Nanobody mutations against a head-tail adaptor protein

The target is a head-tail adaptor protein from Endozoicomonadaceae.

Target sequence: MNPGRLRHRITLQRFTKARNDFGEVIEEWEELGKCWAEVKPVNGKETFVAQQFVAQSTHEVWMRFRKDIKASDRVIDHHGNVLEIKTPIDIGGRGRQLKLLCRQVGF

Starting nanobody, numbered sequentially rather than by an antibody scheme: QVQLQESGGGLVQAGGSLRLSCAASGNILNVKAMGWYRQAPGKEREFVAGILLDYTNYADSVKGRFTISRDNAKNTVYLQMNSLKPEDTAVYYCAAFDFYTNELYWGQGTQVTVSS

Folding the sequences together gives this model.
Amino acid sequence: MNPGRLRHRITLQRFTKARNDFGEVIEEWEELGKCWAEVKPVNGKETFVAQQFVAQSTHEVWMRFRKDIKASDRVIDHHGNVLEIKTPIDIGGRGRQLKLLCRQVGF
Amino acid sequence: QVQLQESGGGLVQAGGSLRLSCAASGNILNVKAMGWYRQAPGKEREFVAGILLDYTNYADSVKGRFTISRDNAKNTVYLQMNSLKPEDTAVYYCAAFDFYTNELYWGQGTQVTVSS
């Protein structure tokens, strides 16, 4: 991985449900953390075929590996856009690089 | 470079079953998605089924009849085709996607013919 390409500050979030003291369900997106990443749209040629495999990805996010990211977590990019994580992929299988296949909300 | 070798095609009567196999070799470390497309004479190549990790997807025309599976130890994807119909007649192509290079690879194709 080229670290100089990780120039976007992103926020990772997870959807949670909890009950307050009155028994009400509180739904919110909790912050998992911030990190440096490369956020880029999926290529047109690869998008057509990749969408058949991975269901409508619009962006890919490259970052340093971490094992706690799940499908249905989300990325808030440096412009405030919301990217739903469809699939996290350990590139190389060595716990070095993480590629997130994402779909932009409202897009 | 990724090489894909298909097998299991042939002639079968309507209502029958076939199992296609596709073995991947070469630089496959980041080939995390594999699948099947098909092309009948005079028609465009169309998606049949795909698998990415544990996630599967099927064309509507084959749901409930076809099942895709993967043996990671053998780097092989399978397509179990049940309840075959004459309209399933096509050349079936294996496809693989390398998530590091964003390159798509195709096999040579295997003929499936379903007689009535």

Every structure and outcome here is a model's prediction, not an experimental finding.

In round one, the binder's K32 rests on target I89, and its G50 grazes target F53. Does K32I+G50P gain or lose affinity?

Prediction: Neither; affinity is about unchanged. P50 meets target Q52 and F53, but I32 hardly reaches I89, and the binder's F47, L52 and N57 give up contacts. Gains and losses may cancel. The starting design remains the template, the best so far.

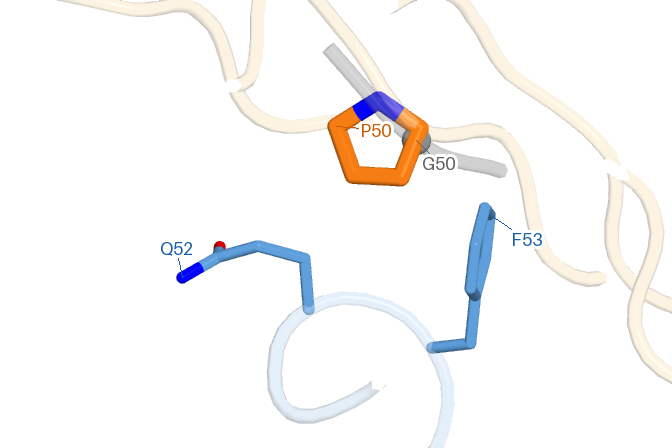
G50P beside target Q52 and F53, with the old side chain gray, the new one orange and target residues blue. Dashes in these pictures mark polar contacts in a single prediction; some don't hold up in repeat predictions, and the text doesn't count them.

The binder's A95, in CDR3, only brushes target F53. Is A95I a poorer binder than the template?

Prediction: No, a better one. I95 settles against F53, although binder F97 loses touch with that ring. The larger hydrophobic side chain probably fills space that alanine leaves empty. A95I enters the template.

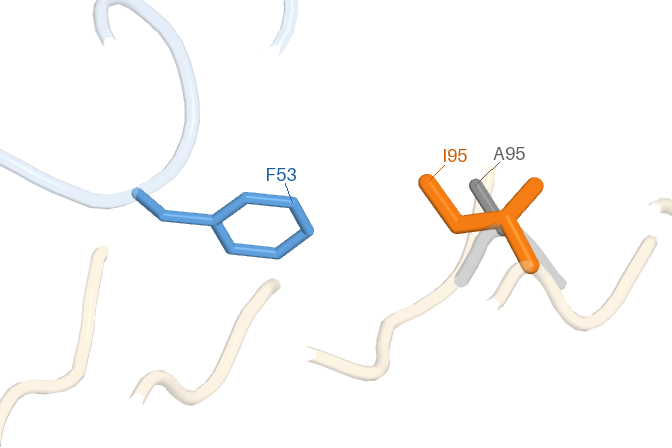
A95I with target F53.

Binder L29 lies against target G92, G50 grazes F53, N102 hydrogen-bonds to K99, and L104 covers V49. Does binding survive L29E+G50L+N102L+L104E intact?

Prediction: No, it weakens sharply. The variant cannot be placed reliably on the target. Removing a polar partner and putting charge beside a valine are plausible costs, but neither is tested alone here. The template stays.

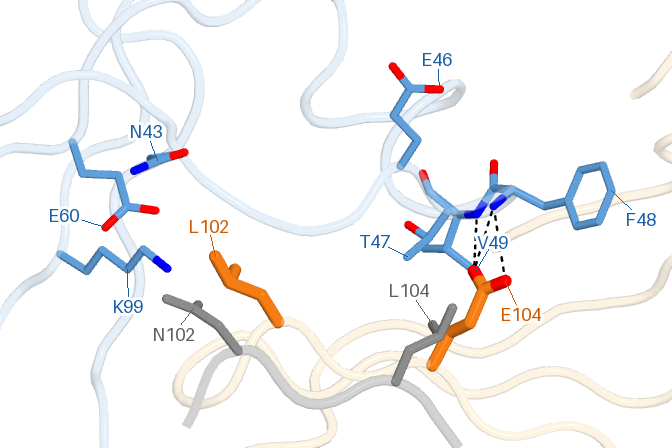
L104E and N102L near target V49, E60 and K99.

The binder's G50 still just skims target F53, while its F97 leans on target E46. Should we expect G50T+F97M to keep, gain or lose binding?

Prediction: It is likely to gain. Both T50 and M97 contact F53. Threonine adds modest bulk and methionine can bend around a ring, so together they may enclose it more snugly. Both are carried forward.

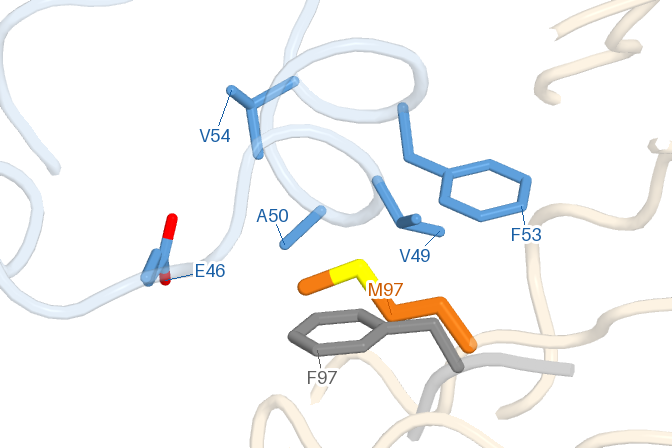
F97M among target E46, A50 and F53.

Binder N30 hydrogen-bonds to the backbone of target G92, and N102 to E60 and K99. Binder A33 touches F53, and L104 touches both V49 and F53. What happens with N30W+A33L+N102H+L104V?

Prediction: Binding gets much weaker. No dependable complex emerges. Replacing the asparagines may break their hydrogen bonds, and leucine may crowd F53, but the blame cannot be divided. We keep the template.

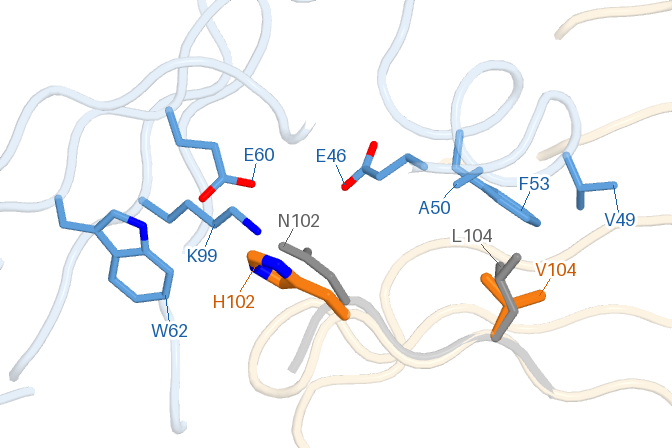
N102H and L104V, overlaid on the template's pose, near target V49, F53, E60 and K99.

The binder's Y100 sits against target W62 and I91. Does Y100L leave binding increased, decreased or unchanged?

Prediction: Essentially unchanged. Leucine reaches the same residues, suggesting that this patch needs hydrophobic cover more than a ring or hydroxyl. The template retains Y100.

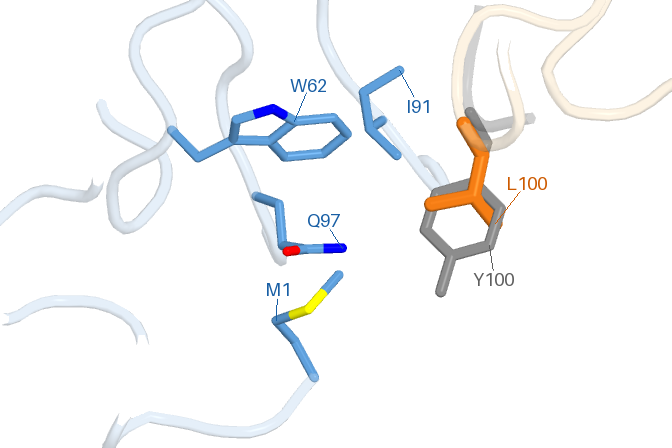
Y100L with target W62 and I91.

Binder M34 lightly touches target F53, as Y55 does A71, K86 and T87. Binder F99 contacts I89 and L101 and bonds through its backbone to target K99, while N102 bonds to E60 and K99. Does M34W+Y55W+F99T+N102Y gain or lose affinity?

Prediction: It loses a great deal. No trustworthy binding mode is found. Threonine offers less hydrophobic surface than phenylalanine, and the new rings may not fit, though no single cause is isolated. None is kept.

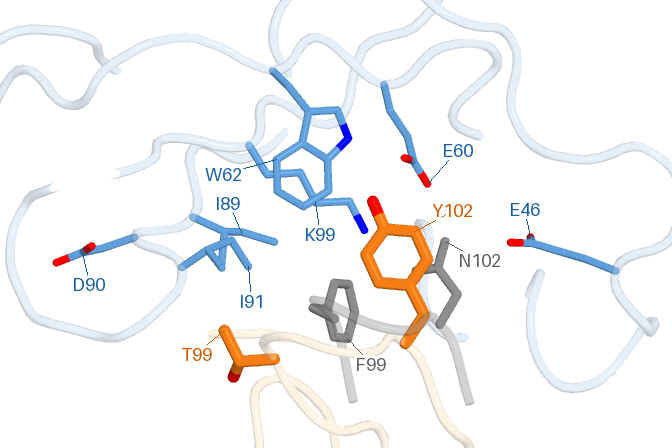
N102Y and F99T, overlaid on the template's pose, near target E60, I89 and K99.

The binder's Y55 skirts target A71, K86 and T87, and its M97 presses on target F53. Is Y55H+M97L a poorer binder than the template?

Prediction: Yes, a poorer one. H55 finds no lasting partner, while L97 still meets F53. Branched leucine might fit less comfortably than methionine, but these small contact changes do not clearly explain the drop. The template stands.

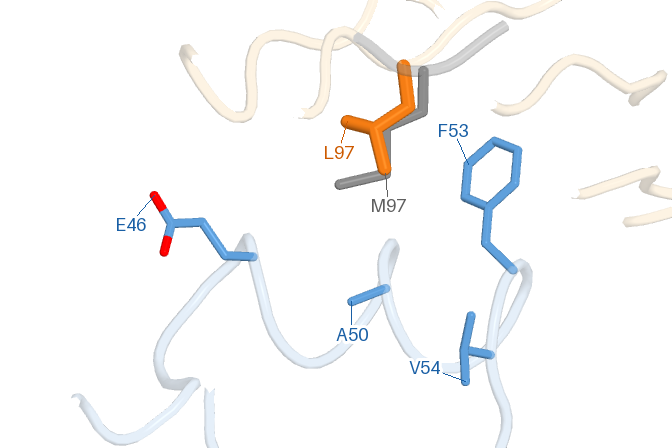
M97L among target E46, A50 and F53.

Binder A33 adjoins target F53, N57 grazes Q52, Y100 covers W62 and I91, and L104 spans V49 and F53. Does binding survive A33V+N57Y+Y100F+L104Y intact?

Prediction: No, it falls steeply. The model cannot settle on a complex. Since position 100 tolerates leucine, added bulk at the other sites seems the likelier problem. The template is unchanged.

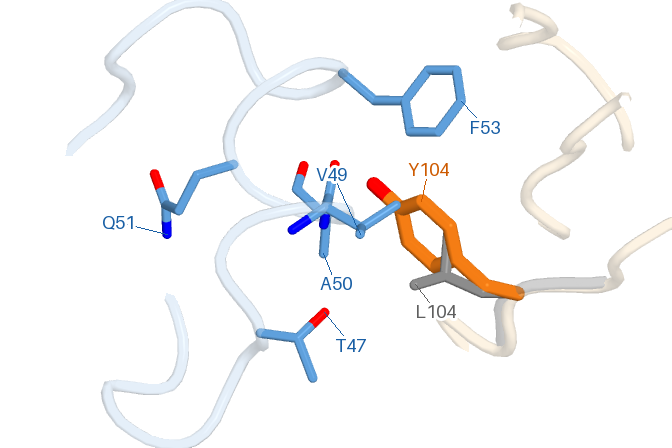
L104Y, overlaid on the template's pose, near target V49 and F53.

Binder I28 has no stable target contact, L29 rests on target G92, Y55 brushes A71, K86 and T87, and N57 brushes Q52. Would you expect I28T+L29T+Y55K+N57S to keep, gain or lose binding?

Prediction: It should gain. K55 hydrogen-bonds to the backbone of target K86, and T29 maintains the G92 contact, while T28 and S57 have no steady partners. Lysine's long reach to a backbone carbonyl is an attractive explanation, though the mutations share the credit. All four join the template.

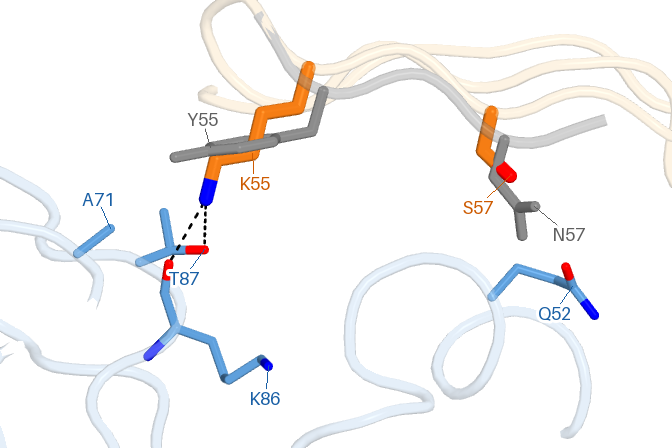
Y55K and N57S near target Q52, K86 and T87.

Now the binder's T50, I95 and M97 surround target F53, and its K55 bonds to the K86 backbone. What happens with T50G+K55W+I95A+M97F?

Prediction: Binding becomes far weaker. G50 scarcely reaches F53, and W55, A95 and F97 hold no steady contacts. Binder L104 also leaves F53, and K32 loses a bond to the backbone of target D90. Dismantling the pocket around F53 probably accounts for part of the loss. The template stays.

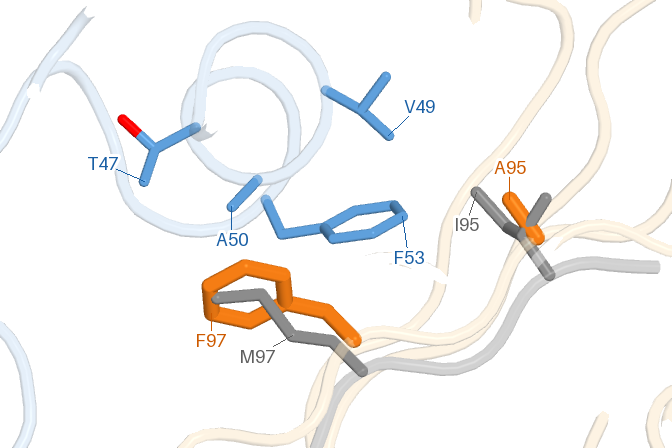
M97F and I95A near target V49, A50 and F53.

The binder's N102 hydrogen-bonds to target E60 and K99. Is binding increased, decreased or unchanged by N102G?

Prediction: Greatly decreased. Glycine makes no lasting contact. Asparagine's amide can both donate to glutamate and accept from lysine, and this lone mutation suggests that the bridge matters, though glycine may also loosen the loop. N102 is retained.

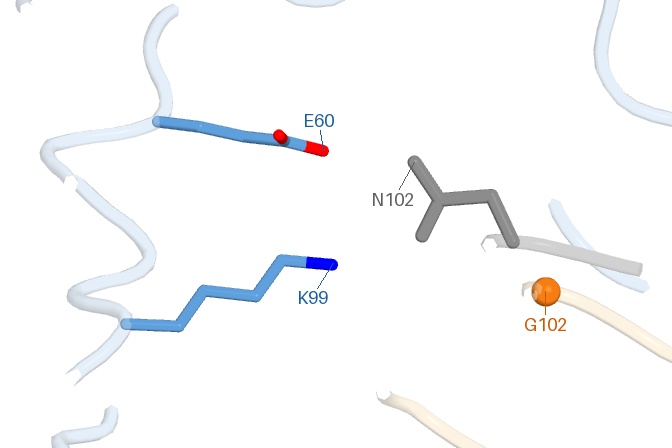
N102G with target E60 and K99.

Binder K32 lies along target I89 and bonds to the D90 backbone, while I95 contacts target F53. Does K32F+I95D gain or lose affinity?

Prediction: It loses heavily. No convincing arrangement is found. Phenylalanine's side chain cannot hydrogen-bond as lysine's does, and aspartate brings charge into a hydrophobic pocket; either could be responsible. Neither is adopted.

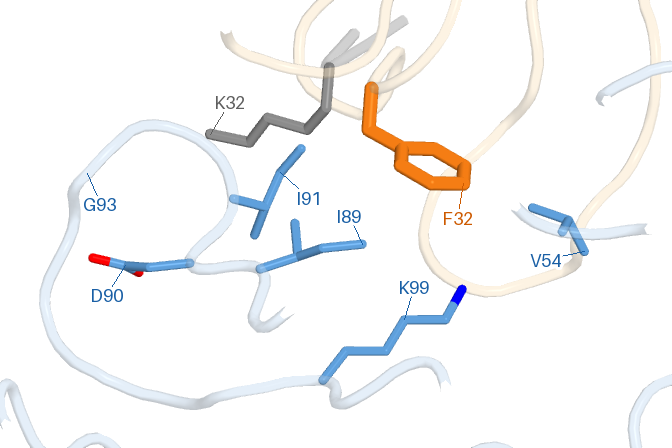
K32F near target I89, D90 and I91.

The binder's F99 rests on target I89, and its backbone bonds to target K99. Is F99W a poorer binder than the template?

Prediction: Yes, far poorer. This mutation alone leaves the model without a reliable complex. The larger indole probably does not fit, and might pull the backbone away from its partner. F99 stays.

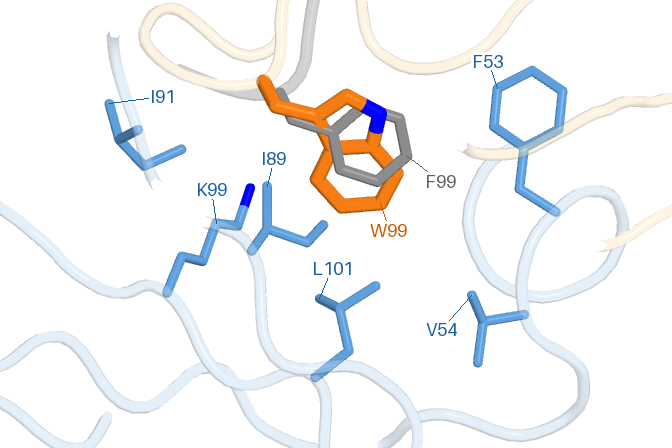
F99W among target I89, K99 and L101.

Binder N30 bonds to the backbone of target G92, M97 contacts F53, Y100 covers W62 and I91, and L104 meets V49 and F53. Does binding survive N30T+M97Q+Y100M+L104F intact?

Prediction: No, it weakens greatly. T30 touches target I91, Q97 meets V49 and bonds to the E46 backbone, M100 keeps tyrosine's partners, and F104 spreads from K45 to V49. Yet binder positions 33, 97 and 104 all release F53, and the G92 contacts go. The new contacts, including binder L52 and S57 on F53, apparently cannot compensate. We keep the template.

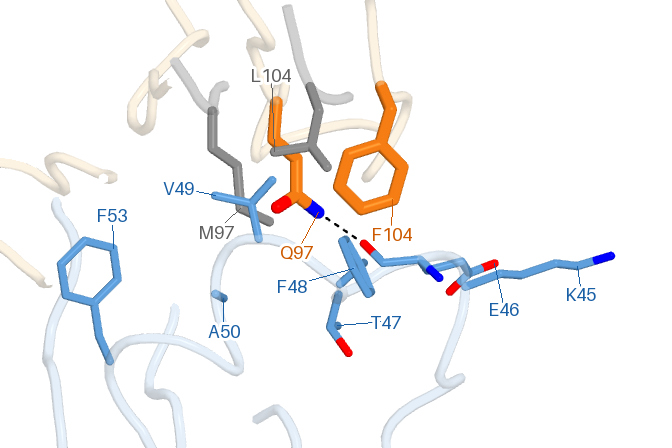
L104F and M97Q near target E46, F48, V49 and F53.

The binder's G35 just grazes target F53, and its L104 lies against V49 and F53. Is G35Y+L104K expected to keep, gain or lose binding?

Prediction: It is likely to lose much of it. The binder shifts, with Y35 and K104 both meeting target F48. F53 leaves binder A33 and I95 for L52, K55 and S57. Tyrosine may crowd the ring out of its pocket, and lysine seems ill suited to leucine's hydrophobic place. The template holds.

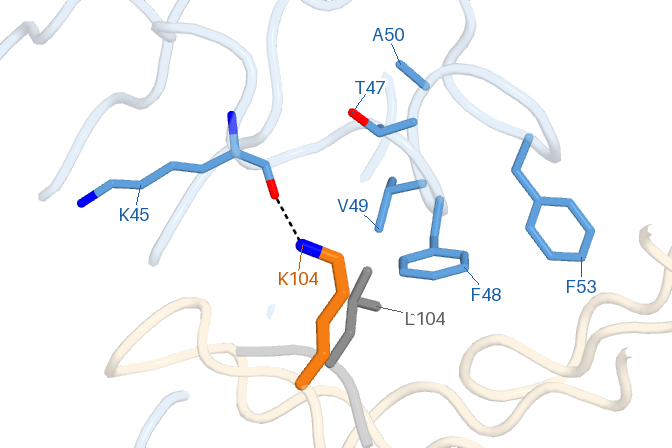
L104K near target F48, V49 and F53.

Binder K55 bonds to the backbone of target K86, and Y100 rests on target W62 and I91. What happens with K55W+Y100L?

Prediction: Binding gets much weaker. L100 preserves its contacts, but W55 finds no steady partner. Y100L alone is about neutral on an earlier template, so the likely cause is K55W, through the lost hydrogen bond or tryptophan's bulk. Neither is kept.

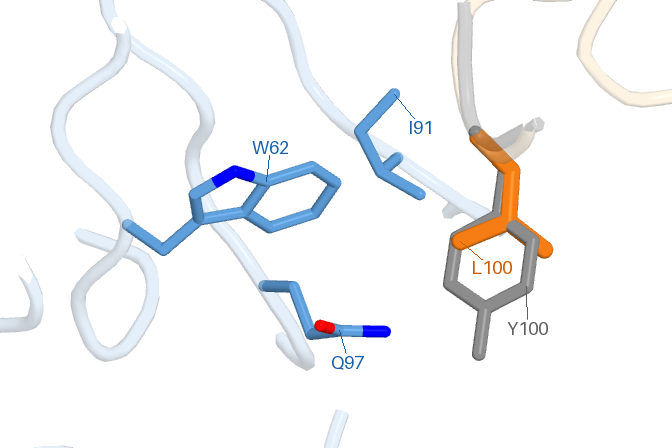
Y100L beside target W62 and I91.

The best design overall is the template from round ten, carrying I28T+L29T+G50T+Y55K+N57S+A95I+F97M. It is predicted to bind far better than the starting nanobody, with moderate confidence in the modelled interface.

Final sequence: QVQLQESGGGLVQAGGSLRLSCAASGNTTNVKAMGWYRQAPGKEREFVATILLDKTSYADSVKGRFTISRDNAKNTVYLQMNSLKPEDTAVYYCIAMDFYTNELYWGQGTQVTVSS

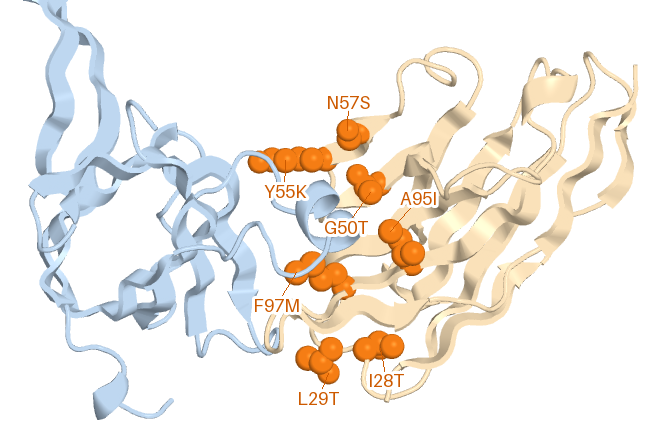
The final complex, with the target pale blue, the binder pale orange and side chains that differ from the start as orange spheres.

So what does this target want? The predictions favor a snug, largely hydrophobic pocket for target F53, built from binder A33, T50, I95, M97 and L104, with Y37, F47 and W106 covering neighboring target V49 and Q52. They favor phenylalanine at binder position 99 against target I89, and hydrophobic cover for target W62 and I91 at position 100, where tyrosine and leucine both serve.

Among polar contacts, they favor asparagine at binder position 102, bridging target E60 and K99, and lysine at 55, reaching the K86 backbone. Binder N30 and K32 add bonds to the target backbone at G92 and D90, though neither is tested alone. The predictions argue against glycine at 102, tryptophan at 99 and probably at 55, and, less firmly because those mutations come in groups, against charge or large rings around target F53.